Mutating a minibinder against a DUF4440 domain-containing protein

The target is a DUF4440 domain-containing protein from Bacillota, or possibly one domain of it. Its site spans helices, strands and loops, mixing hydrophobic side chains with polar and charged groups.

Target sequence: MKDAIQTSKTIWNAMHEENKEALETYIMPNAWFVHMGITADRDEEIAIIMKRGIVYDTINIEKQEVNTVGPVTFVYSKMKLTAIVNGQSVTNPFVVTEAYIEEEGKLRLASMSYTRINY

Starting 94-residue minibinder: GLSLRELAKLYLSQYSKKEVKVLLTLYIAFLMNDDDDDEEFYEEIMEELQNDELTEEEIREKGAEFLLELAERSGGSGGAASFLDAIKKSFNLN

Predicted complex (target, then binder):
């Protein structure tokens, strides 16, 4: 069984490598992703990645903190994301809140919420 | 050849209505800055993204307009060229 930080890194690597099979393996089919107040389900998020609507060119995870609350393990990932969006390469800082549940001995992502850091 | 607007609409045709809303939200999340004079423009896009009554074609029309304006505002003189490059890569246009 992988720990939450390892599962988190596996998912981020899959987003970088555009690995659909890994994303579907480690993300619950009914998981939600939140971006600036808009919610995407798993398949919508994966579709945007696979169609290169956003290209995660560099994922620089600076710090990860783990907090388990009941059946949910949270990973708070502070990072700088360099992404290609609308033809532009931009780097932005985020704290991403990742919620994991254990299902049949495996951690799978149930929710991911992106909070952009405004310095 | 296809105009930039026609290319933008073609690019968005690969996405469902909900996917276009998510895509444009991602673009705003990465392109918007607190010091940006374009804050009203980004607020307009966010307001449009909340309109659940838009048809799929209306979302694509508005989305194409927003993509072109985002490219112009974020890329300066090179924004349209960068946007065109991204579309060509998406469709392997040669």
């Amino acid at each position: 069984m992988k720990d939450a930080i390892q599962t988190s890194k596996t998912i981020w690597n899959a987003m970088h490598e555009e690995n659909k099979e890994a994303l579907e393996t480690y993300i619950m089919p009914n998981a939600w992703f939140v971006h600036m107040g808009i919610t995407a389900d798993r398949d919508e998020e994966i579709a945007i990645i696979m169609k290169r609507g956003i290209v995660y060119d560099t994922i620089n995870i600076e710090k990860q903190e783990v907090n388990t609350v009941g059946p949910v393990t949270f990973v708070y990932s502070k990072m700088k994301l360099t992404a290609i969006v609308n033809g532009q390469s931009v780097t932005n800082p985020f704290v991403v809140t990742e919620a994991y549940i254990e299902e049949e001995g495996k951690l799978r992502l149930a929710s991911m919420s992106y909070t952009r850091i405004n310095y | 050849g296809l105009s930039l607007r026609e290319l933008a609409k073609l690019y968005l045709s690969q996405y469902s209505k909900k996917e276009v809303k998510v895509l444009l939200t991602l673009y705003i999340a990465f392109l918007m800055n607190d010091d940006d004079d374009d804050e009203e423009f980004y607020e307009e896009i966010m307001e449009e993204l909340q309109n659940d009554e838009l048809t799929e074609e209306e979302i694509r029309e508005k989305g194409a307009e927003f993509l072109l304006e985002l490219a112009e505002r974020s890329g300066g003189s090179g924004g349209a060229a960068s946007f065109l490059d991204a579309i060509k890569k998406s469709f392997n246009l040669n």

All structures here are computer models, and each outcome is predicted from them rather than measured. Every step mutates the incumbent, the best design so far, and is compared with it. Target residues are labelled as such; all others belong to the binder.

1. p.Glu19Asn + p.Leu49Phe ranks lower than the starting design. In helix 2, Glu19 forms a salt bridge with target Lys51, which neutral Asn19 gives up while touching target Glu44 and Ile48. Tyr15 also loses its hydrogen bond to the target Gly53 backbone. Position 49, in helix 3, makes no steady target contact, but may still contribute to the drop.

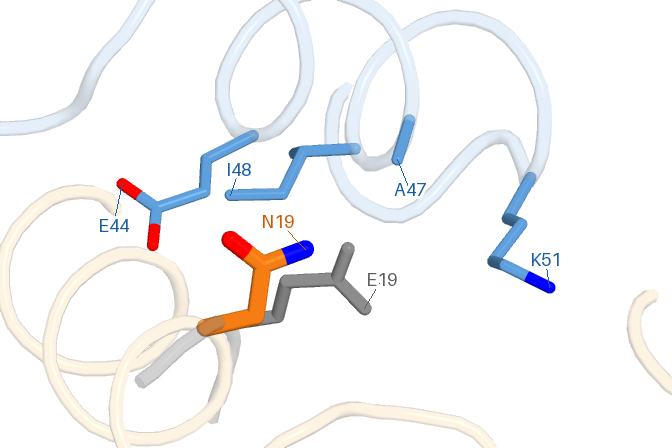
The p.Glu19Asn site, with the old side chain gray, the new one orange, and target residues including Glu44, Ile48 and Lys51 blue. Throughout, dashed lines are the polar contacts of just the one model drawn; a bond that most other predictions lack is treated as absent in the text.

2. With p.Lys18Phe + p.Ala29Leu + p.Ala71Gly, the design ranks lower. Phe18, in helix 2, loses the lysine's salt bridge to target Glu44 and hydrogen bond to the target Thr39 backbone. These losses may outweigh Leu29's new contacts with target Phe94 and Tyr114. Position 71 remains marginal to the interface.

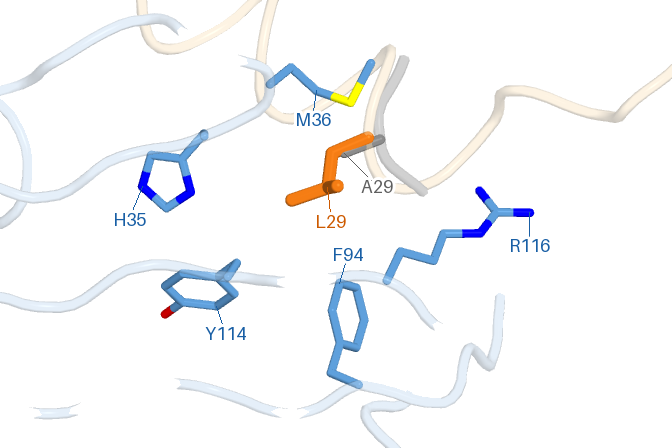
p.Ala29Leu beside target Met36, Phe94 and Tyr114.

3. p.Leu67Met ranks higher and becomes the incumbent. This helix 4 position hydrogen-bonds to target Asn86 through its backbone either way, so the benefit may be indirect. Tyr11 gains hydrogen bonds to the target backbone at Lys51 and Gly53, while Tyr15 and Tyr27 lose theirs to target Gly53 and the Glu19 salt bridge disappears.

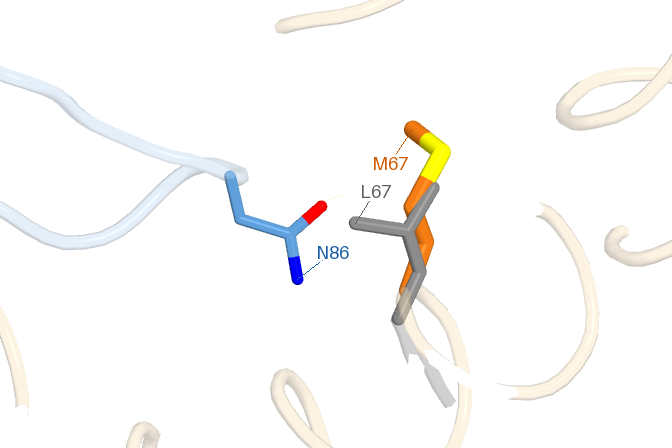
p.Leu67Met beside target Asn86.

4. p.Lys18Leu + p.Leu31Ala ranks far lower, and the binder cannot be placed reliably on the target. Leucine cannot reproduce Lys18's polar bonds to target Thr39 and Glu44, and alanine offers less surface where Leu31 meets target Val85 and Val90. Weakening both ends of helix 2 plausibly explains the result.

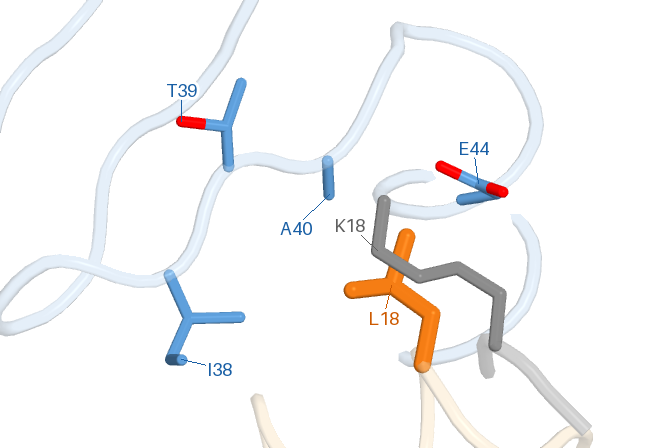
p.Lys18Leu with target Ile38, Thr39 and Glu44.

5. The pair p.Leu23Phe + p.Ser74Ala ranks far lower. Position 23 still rests against target Gly53, and position 74 still only grazes target Gln88. Elsewhere, Tyr11 loses its bond to target Lys51 and Leu31 leaves target Val85, though other contacts form. The contacts do not clearly explain so large a fall.

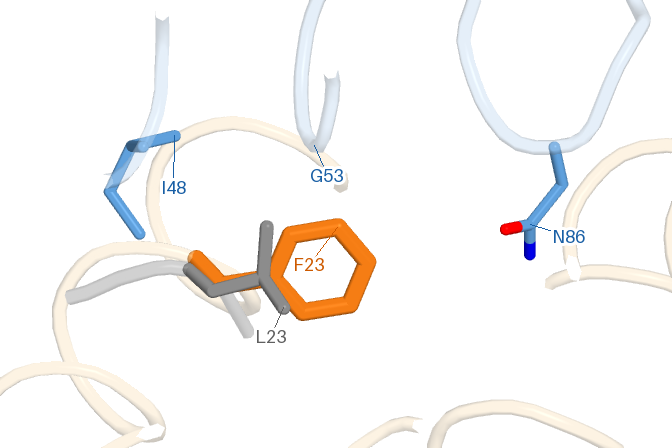
p.Leu23Phe near target Ile48, Gly53 and Asn86.

6. Combining p.Val22Ile + p.Leu26Ile + p.Ala29Glu, all in helix 2, gives a higher-ranking design and a new incumbent. Ile22 keeps target Ala40 and Ile48 and adds target Ile38 and Glu44, while Ile26 extends to target Ile54. Glu29 gains a hydrogen bond to target His35 and contact with target Phe94. Fuller packing and the polar bond may both help, but their shares are unresolved.

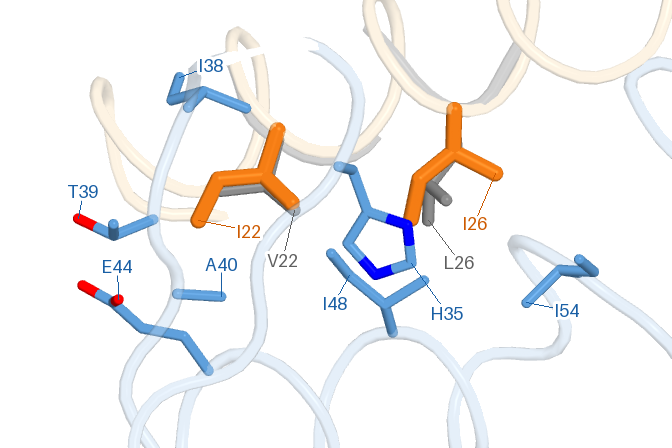
p.Val22Ile + p.Leu26Ile among target His35, Ile38, Ala40, Ile48 and Ile54.

7. p.Tyr15Phe ranks about level with the incumbent and is not kept. Either ring at this loop position lies against target Ile48 and Lys51. The hydroxyl, no longer bonded to target Gly53 since step 3, appears dispensable.

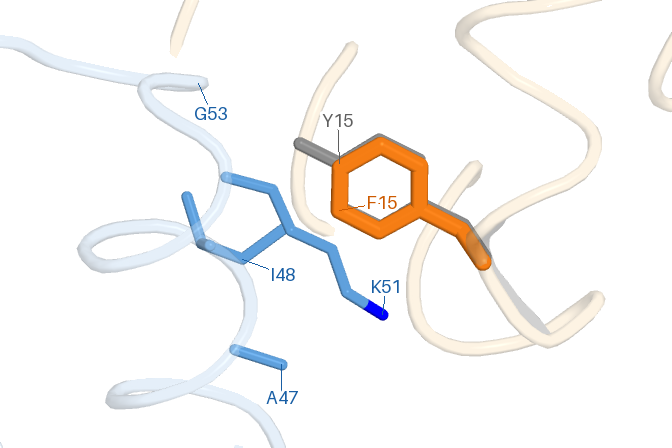
p.Tyr15Phe alongside target Ile48 and Lys51.

8. p.Ile26Gly lowers the ranking. Isoleucine sits against target His35, Ile48 and Ile54, whereas glycine only skims the last of these, and Ile22 also loses target Ile48. Removing the side chain probably leaves a hydrophobic gap and may loosen the helix.

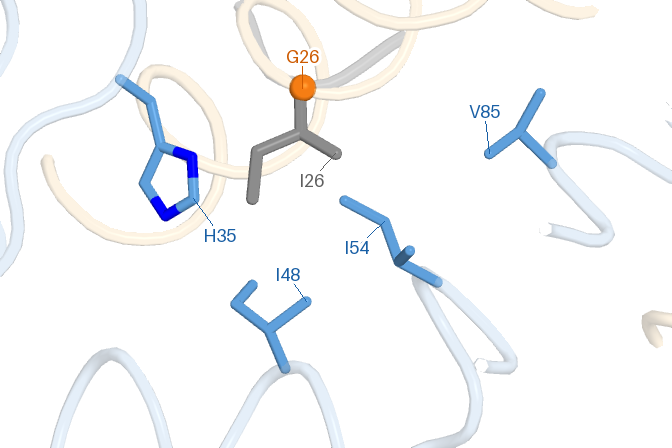
p.Ile26Gly with target His35, Ile48 and Ile54.

9. After p.Asp34Pro, the rank is essentially unchanged and the incumbent stays. Proline brings this loop position into fuller contact with target Asn118, and Asn33 gains a hydrogen bond to target Arg116. Neither addition yields an evident net benefit.

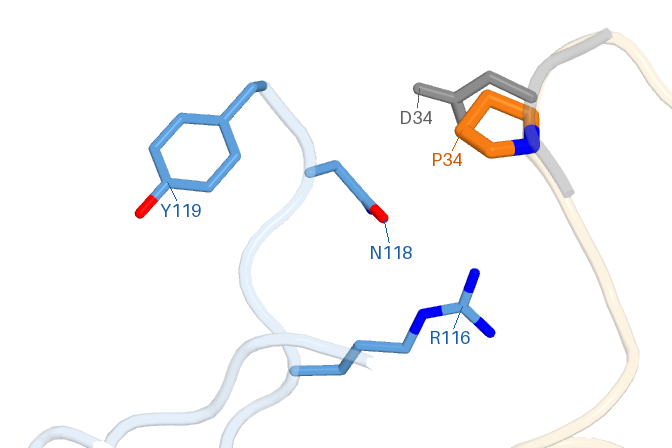
p.Asp34Pro near target Arg116, Asn118 and Tyr119.

10. The p.Leu23Ile variant ranks lower. The side chain shifts from target Gly53 to target Ile48, while Ile26 loses target Ile48 and Leu31 loses target Val90. Branching closer to the backbone may disturb how helix 2 sits.

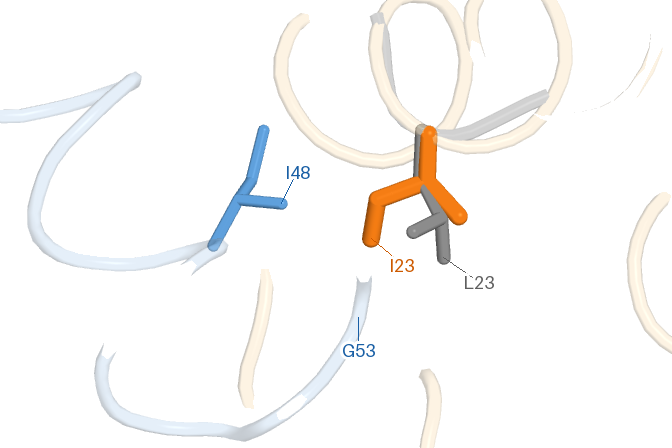
p.Leu23Ile beside target Ile48 and Gly53.

11. p.Glu29Met + p.Met67Leu + p.Ser82Ala ranks lower. Met29 reaches target Tyr114 but gives up the hydrogen bond to target His35, and Ala82 settles against target Gly87. Tyr11 loses its bonds to the target backbone as Tyr27 regains its own, partly reversing step 3. Either polar loss could matter.

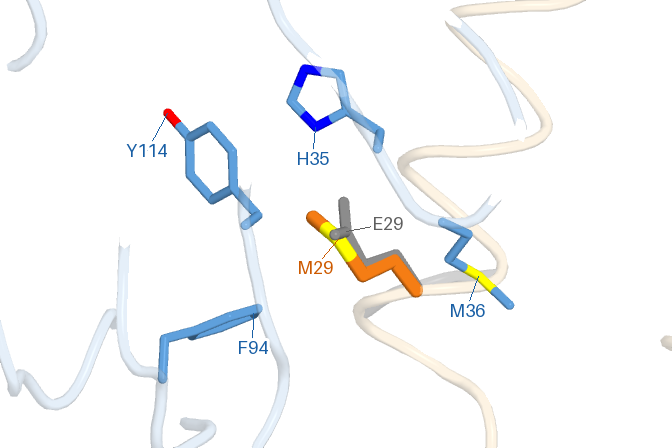
p.Glu29Met among target His35, Met36, Phe94 and Tyr114.

12. p.Leu93Tyr ranks about the same and is not carried forward. Near the binder's C terminus, tyrosine preserves the contact with target Arg52 and adds a hydrogen bond to target Glu18. Such a peripheral bond may gain little over bonding to water.

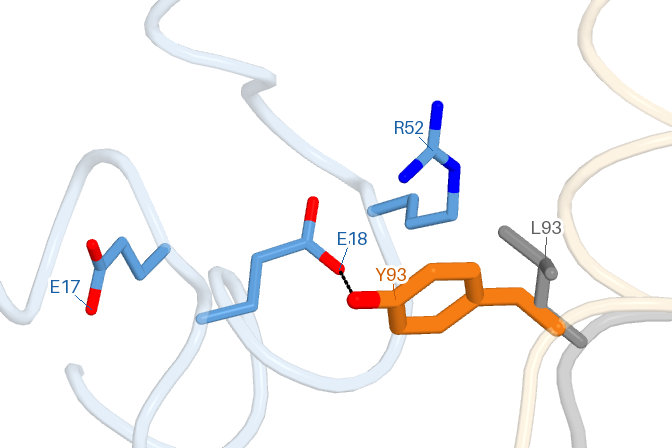
p.Leu93Tyr near target Glu17, Glu18 and Arg52.

13. With p.Glu29Met + p.Met67Leu + p.Leu70Met, the design ranks lower. Position 70 hardly reaches target Asn86 in either form. As in step 11, the bond to target His35 and the Tyr11 bonds vanish, which points toward the shared mutations without separating them.

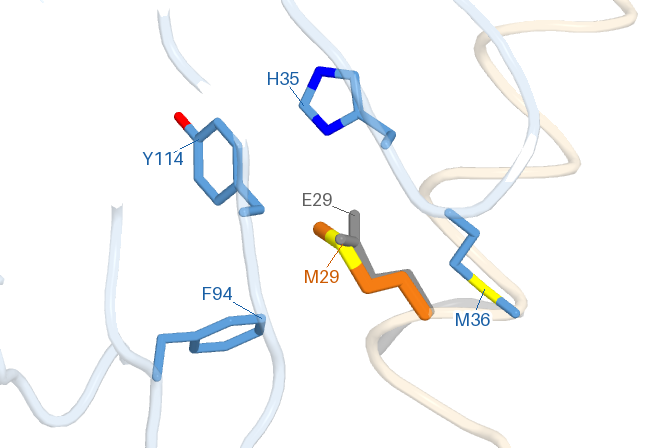
p.Glu29Met with target His35, Met36, Phe94 and Tyr114.

14. p.Glu29Val + p.Leu70Thr + p.Ser90Glu ranks below the incumbent. Val29 retains target Met36 and Phe94 but loses target His35, and Thr70 stays marginal. In helix 5, Glu90 loses serine's contact with target Arg52 despite their opposite charges. Tyr11 also releases target Gly53, leaving several possible causes.

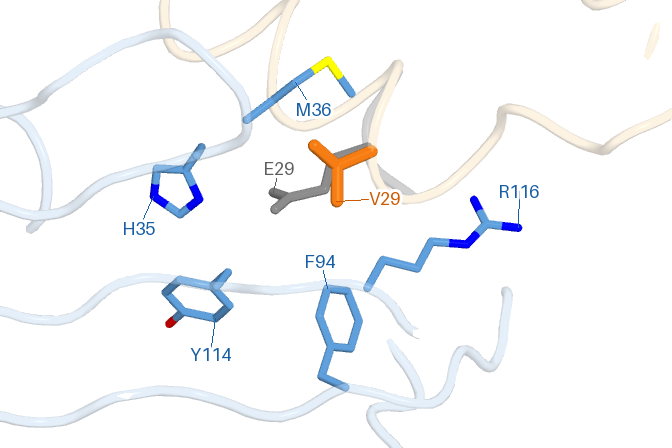
p.Glu29Val beside target His35, Met36 and Phe94.

15. p.Leu49Ala + p.Phe83Leu ranks higher and replaces the incumbent. Position 49 still has no lasting target contact, and Leu83, in helix 5, meets target Asn86 as phenylalanine does. Ile22 loses target Ile38, and Ile28 loses target Met36. These contacts do not explain the gain, which might arise within the binder's own fold.

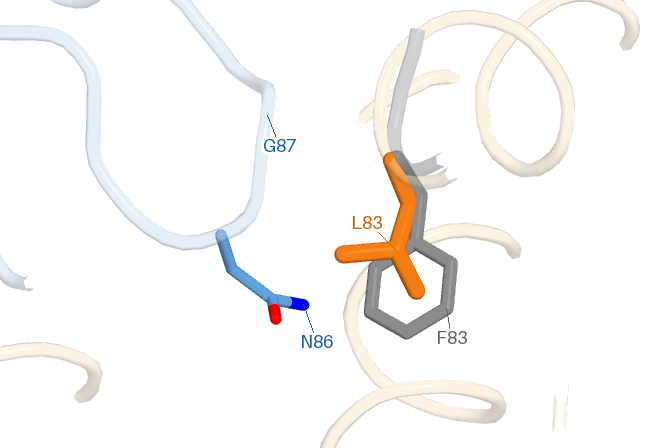
p.Phe83Leu near target Asn86 and Gly87.

16. The combination p.Tyr11His + p.Ile26Val + p.Phe30Leu ranks far lower. In helix 1, His11 lacks tyrosine's bonds to the target backbone. Val26 loses target Ile48, and Leu30 loses target Leu81, Ala83 and Val90. Each replacement is smaller, so lost reach and thinner hydrophobic packing probably combine, despite some new contacts nearby.

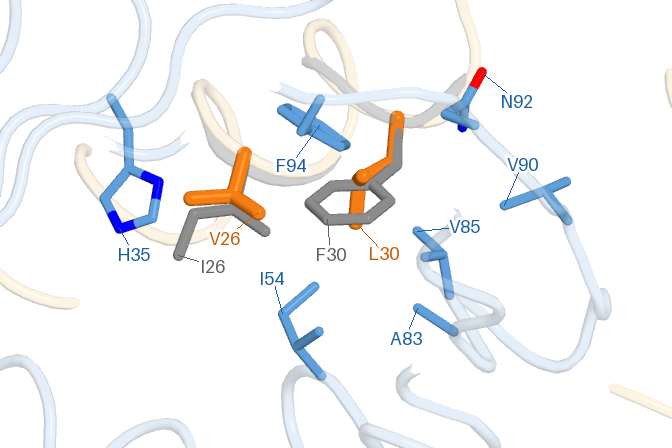
p.Ile26Val + p.Phe30Leu among target His35, Ile54, Val85 and Phe94.

17. p.Asn94Gln leaves the rank about even, and the incumbent stands. The terminal asparagine has no steady partner, and glutamine only brushes target Lys51, while Leu93 gains contact with target Arg52. The terminus appears to contribute little.

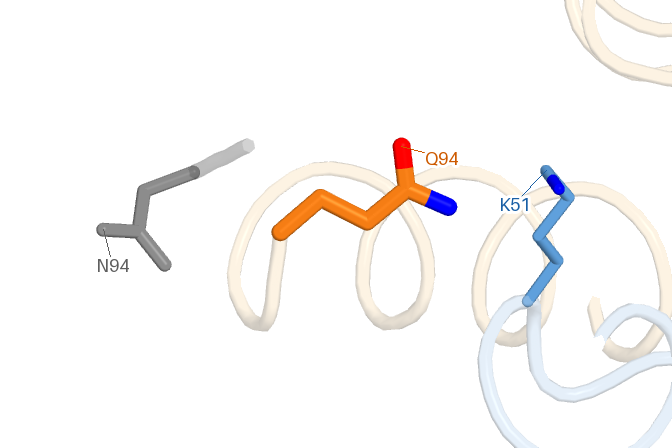
p.Asn94Gln near target Lys51, with the old binder laid onto the new pose.

The best design is the incumbent from step 15, carrying p.Val22Ile + p.Leu26Ile + p.Ala29Glu + p.Leu49Ala + p.Leu67Met + p.Phe83Leu. It ranks far higher than the start, and its interface is predicted with confidence.

Final sequence: GLSLRELAKLYLSQYSKKEVKILLTIYIEFLMNDDDDDEEFYEEIMEEAQNDELTEEEIREKGAEFMLELAERSGGSGGAASLLDAIKKSFNLN

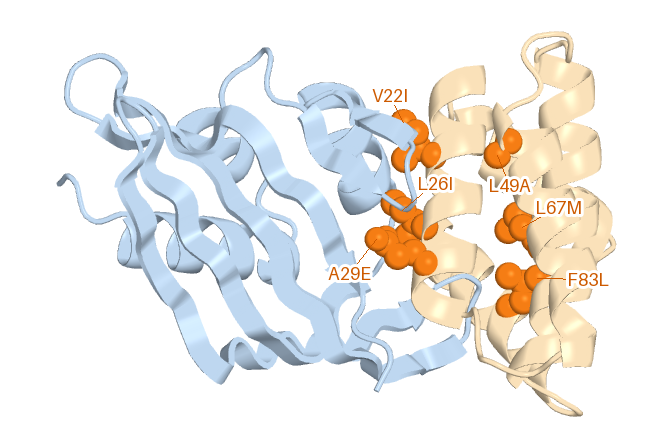
The final complex, with the target pale blue, the binder pale orange, and side chains that differ from the start as orange spheres.

The predictions favor a binder whose helix 2 fills the target's hydrophobic surface. Ile22 covers target Ala40 and Ile48, Ile26 spans target His35, Ile48 and Ile54, and aromatic Phe30 reaches target Ile54, Leu81, Ala83, Val85, Val90 and Phe94, with Leu31 alongside. Single mutations support isoleucine over glycine at position 26 and leucine over isoleucine at 23.

Around this core, the favored designs place polar groups with enough reach: Lys18 toward target Thr39 and Glu44, Glu29 toward target His35, and Tyr11 toward the target backbone at Lys51 and Gly53. These preferences, like those at 22, 30 and 31, are inferred from combined mutations, whereas Met67 beside target Asn86 helps on its own. The predictions argue against shrinking the core side chains or making positions 18 and 29 hydrophobic, and show little reward for extra contacts from positions 34, 93 and 94.